# Side-chain substitutions in a minibinder against a Pseudovibrio DUF2293 protein

The binder covers a surface of the Pseudovibrio DUF2293 domain-containing protein made up of a histidine-bearing loop, a hydrophobic helical patch, several arginines and an acidic stretch. All structures and binding outcomes here are computed, not measured.

Target sequence: MATKRQRDMATALATLLPHVPYADAQDIKEMANAHHLRHLPPAISLKLCALTHVRHNYTDYDTLMDEGMDRDAARYCVLPEMLDVLDQWGMLITEDELMTDKGQEPLAPNKSC

Starting binder, 73 residues: PIFSDEEVVELFERMLSVLKSGPPPDEEEIEAFISERVREAMAAKGLDSEEYEYEYEDYAETLISALKIYFFL

Binder helix 1 lies against target P41, I44 and L48. Helix 3 runs from the target's H36–L40 loop past L48 and T52 to R71 and R75. Each candidate is made from, and compared with, the best design so far.

## Candidate 1

With L to Y at binder position 73, the design ranks about level with the start, which is retained. This terminal residue keeps its backbone hydrogen bond to target R55 and adds one to H56. Both use the main chain, which may explain why the new ring matters little.

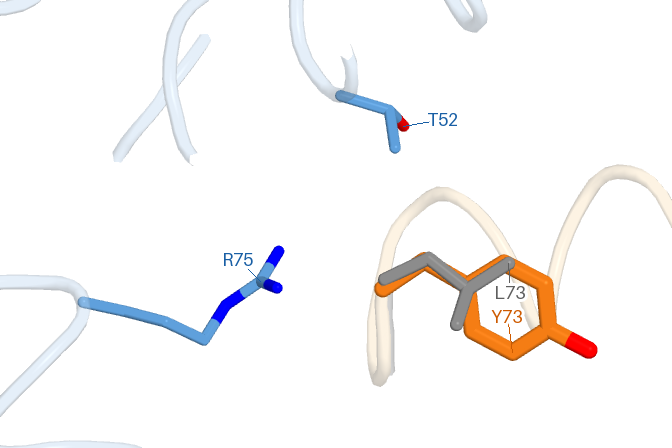
L to Y at position 73 (old side chain gray, new orange), with target T52 and R75 in blue. Dashes in these pictures mark polar contacts in a single prediction; the discussion ignores those that don't recur across predictions.

## Candidate 2

F to L at binder position 72 is predicted to bind better and is carried forward. Both side chains pack against target R71, so the contacts do not explain the gain. Leucine may fit more comfortably against the arginine's aliphatic stem.

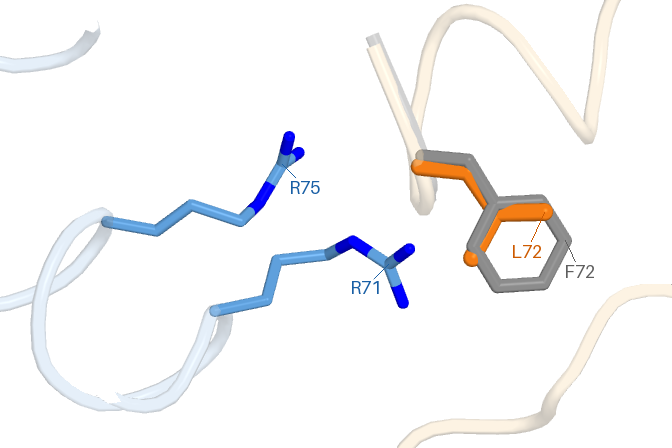
F to L at position 72, with target R71 and R75.

## Candidate 3

Combining V to M at binder position 9 with T to K at position 62 ranks far lower. M9 additionally reaches target A43, but K62 loses target L37, and binder D58 loses its salt bridge to target R38. A long, positive side chain may suit this arginine-bearing loop poorly, although neither substitution is isolated.

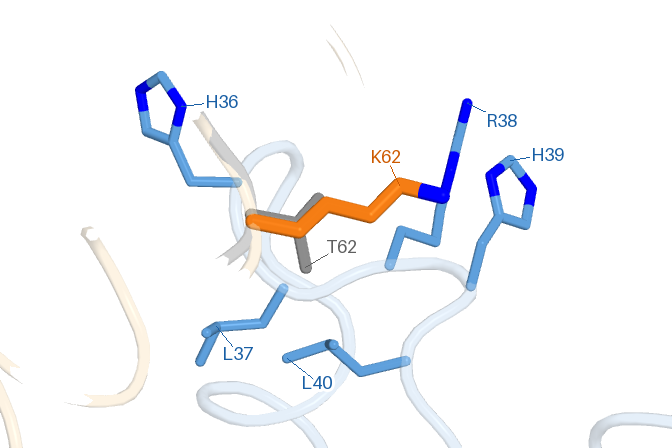
T to K at position 62, with target H36 through L40.

## Candidate 4

P to F at binder position 24, together with L to H at position 72, is predicted to bind far worse. F24 extends its packing from target D72 to R71 and R75. H72 leaves target R71 for R55 and Y61, hydrogen-bonding to the latter, while binder L73 loses its backbone bonds to target R55 and R75. The new contacts may come at the cost of a displaced C-terminus.

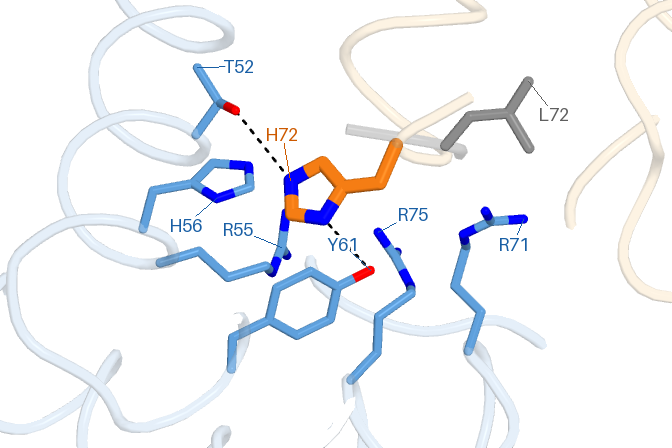
L to H at position 72, with target R55, Y61, R71 and R75.

## Candidate 5

The design ranks lower with L to G at binder position 63. The leucine only grazes target L40, and glycine makes no lasting contact. With so little direct contact at stake, the likelier cost is to helix 3 itself, since glycine favors helices poorly and removes side-chain packing.

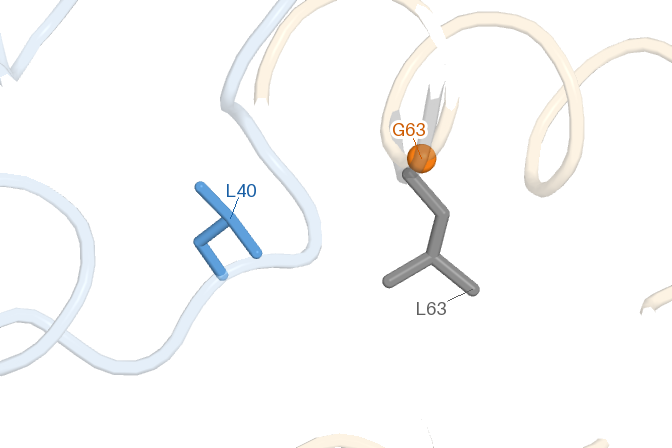
L to G at position 63, with target L40.

## Candidate 6

F to E at binder position 71 is predicted to bind far worse. The phenylalanine lightly brushes target R71 and R75, whereas glutamate forms a salt bridge with R71. However, binder P24 and L72 lose their packing on the target, and binder K20 loses its bond to the target E97 backbone. The ring may support the surrounding structure in a way that a charge pair cannot replace.

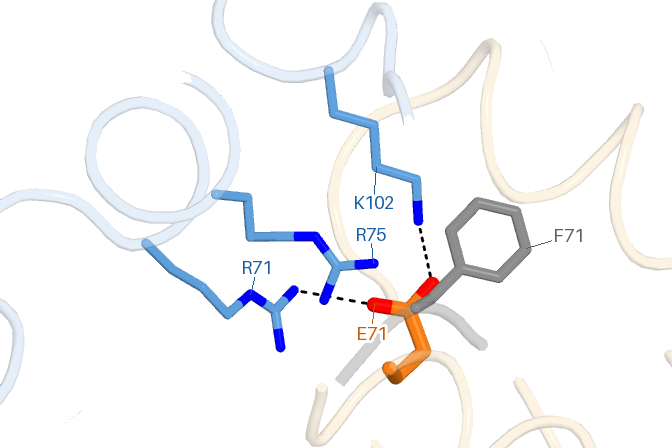
F to E at position 71, with target R71, R75 and K102.

## Candidate 7

T to R at binder position 62 and Y to W at position 70 together rank far lower. Arginine hydrogen-bonds to the target H39 backbone but gives up L37, and the bridge from binder D58 to target R38 disappears, as it does with lysine. W70 packs more widely, adding target L51, E97 and L98, but loses tyrosine's bond to the E97 backbone. Either change could be responsible.

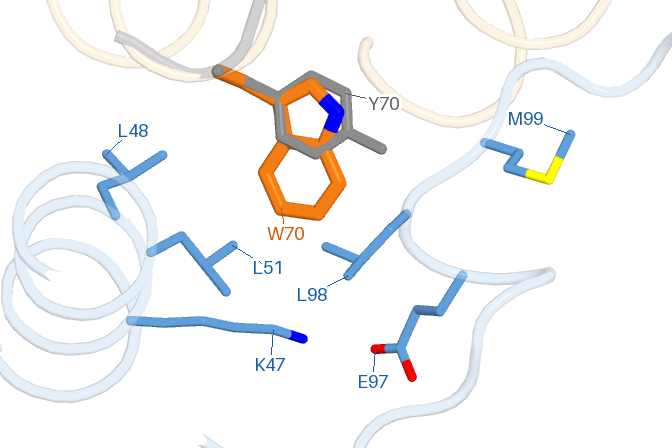
Y to W at position 70, with target L48, L51, E97 and L98.

## Candidate 8

Predicted binding is worse with V to M at binder position 8 and L to Q at position 72. M8 adds packing on target H39, and Q72 makes many new contacts, including hydrogen bonds to target T52 and H56. As with histidine at 72, binder L73 loses its backbone bonds to target R55 and R75, suggesting that a polar side chain here rearranges the terminus.

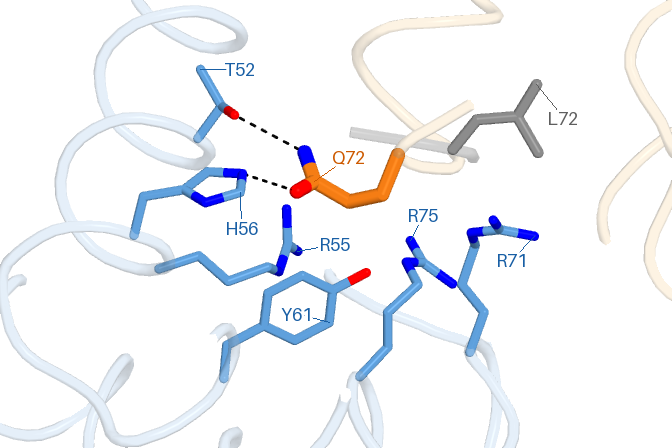
L to Q at position 72, with target T52, R55, H56 and R71.

## Candidate 9

Pairing T to D at binder position 62 with Y to F at position 70 ranks far lower. D62 gains hydrogen bonds to target H39, but binder E61 loses its bridge to target R38 and binder A66 leaves target L40. F70 gains packing on target L51 and L98 but lacks the hydroxyl for bonding to the E97 backbone. Burying a charge or losing that hydroxyl could each account for the drop.

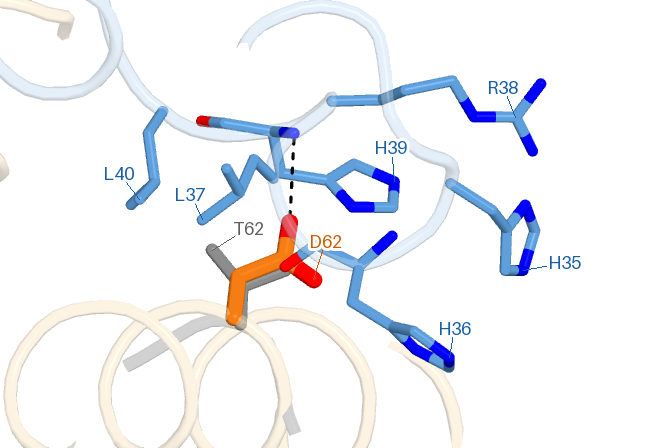
T to D at position 62, with target H35 through L40.

## Candidate 10

E to L at binder position 61 leaves predicted binding about unchanged and is not kept. A salt bridge with target R38 gives way to packing on H36. Either the two interactions are of similar value, or the bridge contributes little while binder D58 also pairs with that arginine.

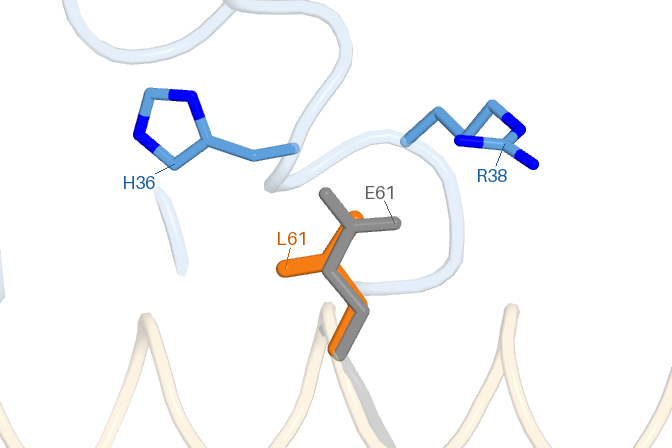
E to L at position 61, with target H36 and R38.

## Candidate 11

I to L at binder position 69 ranks about the same, so isoleucine stays. Both isomers pack on target L37, L48 and T52. This largely hydrophobic patch appears to accept either branching pattern at this volume.

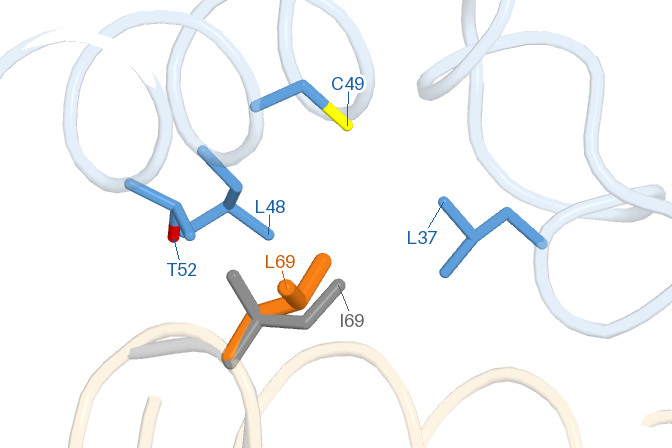
I to L at position 69, with target L37, L48, C49 and T52.

## Candidate 12

F to M at binder position 12, combined with L to Y at position 73, is predicted to bind worse. M12 retains target I44 but loses L48, and binder V9 loses target I44. Y73 again adds a backbone bond to target H56. Because that substitution alone is neutral in the starting design, the loss of the broad phenylalanine ring is the likelier cause.

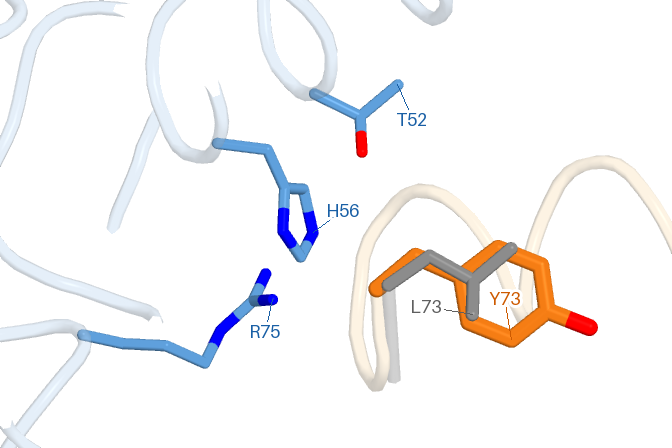
L to Y at position 73, with target T52, H56 and R75.

## Candidate 13

D to N at binder position 58 with Y to K at position 59 ranks lower. N58 keeps none of aspartate's contacts with target R38 and H39, and K59 scarcely reaches H39, on which tyrosine packs. Binder E61, T62 and S65 also lose contacts, suggesting that the pair loosens helix 3 from the target loop.

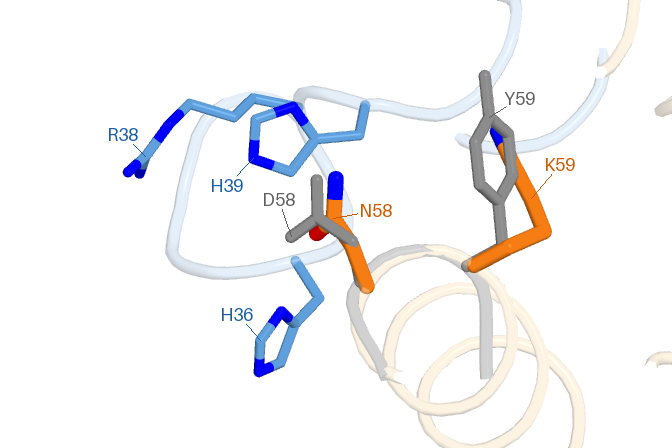
D to N at position 58 and Y to K at position 59, with target H36, R38 and H39.

## Candidate 14

The combination of I to W at binder position 69 and L to I at position 72 is predicted to bind far worse. W69 reaches target M31 and C49 but leaves T52, while I72 stays on target R71 and adds a backbone bond to R75. Binder D5 and V8 lose target P41. The bulky indole may shift the whole binder, though its effect is not isolated.

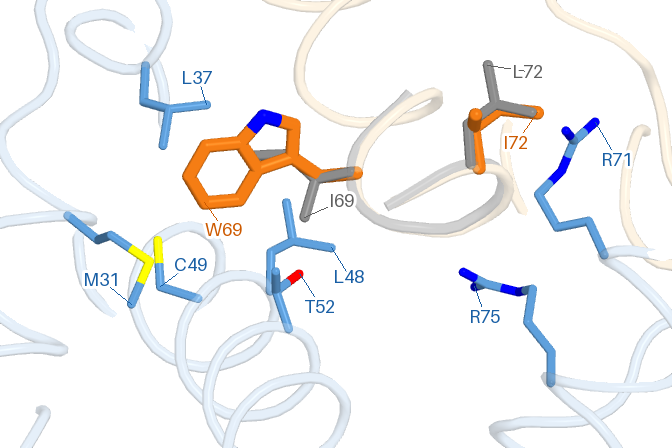
I to W at position 69 and L to I at position 72, with target M31, L37, L48, T52 and R71.

## Candidate 15

With D to Y at binder position 58 and L to F at position 72, the design ranks far lower. Y58 packs on target H39 but loses the polar contacts to R38 and H39, and binder Y59, E61 and T62 lose loop contacts too. F72 still packs on target R71 but reverses the gain of candidate 2, so both changes may contribute.

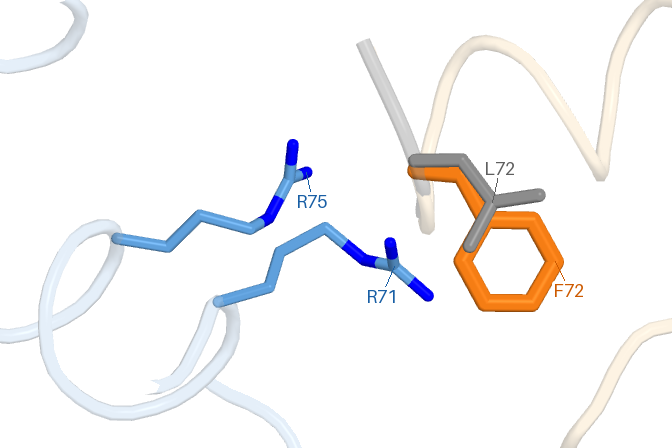
L to F at position 72, with target R71 and R75.

## Candidate 16

Y to I at binder position 59 plus L to H at position 73 is predicted to bind worse. I59 still packs on target H39, and H73 keeps the backbone bonds to target R55 and R75. These unchanged contacts offer no explanation for the decline.

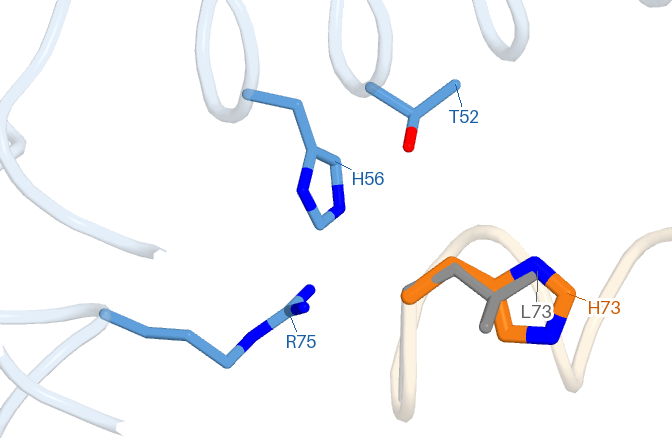
L to H at position 73, with target T52, H56 and R75.

## Candidate 17

D to S at binder position 58 and T to S at position 62 rank higher, and this pair joins L72 in the best design so far. S58 hydrogen-bonds to target R38 and H39, giving up the salt bridge. S62 keeps the packing on target L37, H39 and L40 and adds bonds to the H36 and H39 backbone. Small hydroxyl side chains may let helix 3 settle against the loop, but neither serine is tested alone.

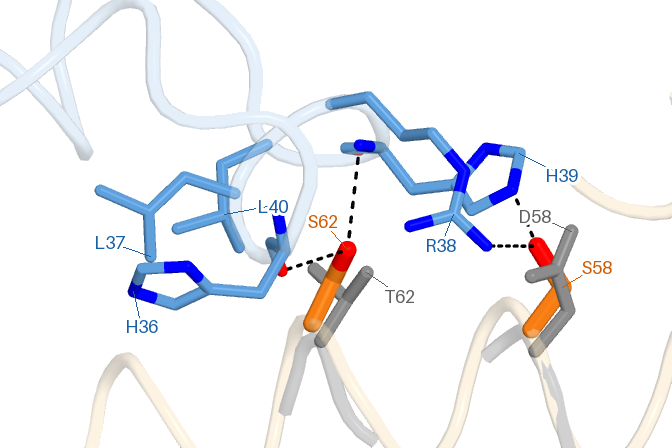
D to S at position 58 and T to S at position 62, with target H36 through L40.

## Candidate 18

I to V at binder position 69 is predicted to bind worse. Valine keeps target L48 and T52 but no longer reaches L37. Since leucine preserves all three contacts and is neutral, the loss of one carbon probably leaves the patch underfilled.

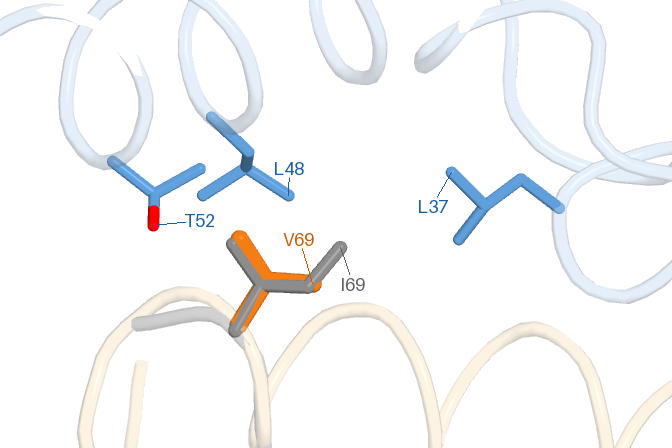
I to V at position 69, with target L37, L48 and T52.

## Candidate 19

K to Y at binder position 20 together with E to Y at position 61 ranks far lower. Lysine bonds to the backbone of target D96, E97 and M99 and packs on T100. Y20 packs on M99 but loses E97 and T100. Y61 keeps target H36 but loses the R38 bridge. Lysine's positive charge probably suits this acidic stretch, though the bridge may also matter more now that position 58 is uncharged.

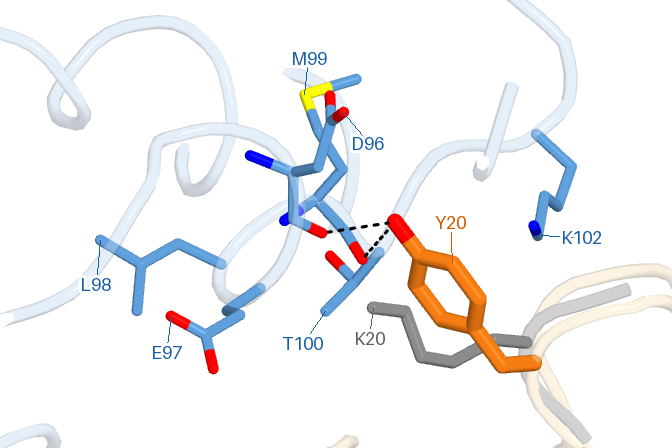
K to Y at position 20, with target D96 through T100 and K102.

## The final design

Candidate 17 is the best overall, carrying S58, S62 and L72. It is predicted to bind far better than the start, and its interface is modelled with confidence.

Final sequence: PIFSDEEVVELFERMLSVLKSGPPPDEEEIEAFISERVREAMAAKGLDSEEYEYEYESYAESLISALKIYFLL

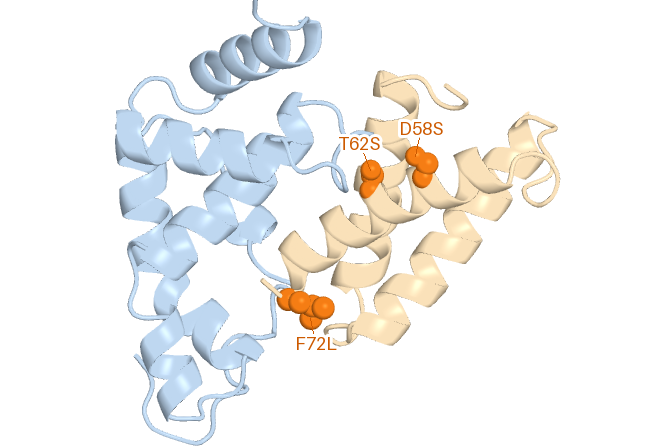
The final complex, with the target pale blue, the binder pale orange and side chains that differ from the start as orange spheres.

## What the predictions favor

Against the target's H36–L40 loop, the predictions favor small hydroxyl side chains at binder positions 58 and 62, taken as a pair. On the hydrophobic patch, they favor isoleucine or leucine at binder position 69 over valine, and probably phenylalanine at 12. Near target R71, leucine is preferred at binder position 72 and phenylalanine at 71. Binder K20 and Y70 bond to the backbone of the target's acidic stretch and appear worth keeping, although each is replaced only alongside another change. Binder positions 61 and 73 each tolerate the one substitution tested alone.

The predictions disfavor glycine at binder position 63 and glutamate at 71. Paired substitutions also caution against charge at 62, polar side chains at 72 and tryptophan at 69. An added contact or salt bridge is no assurance of better predicted binding when neighboring contacts are lost.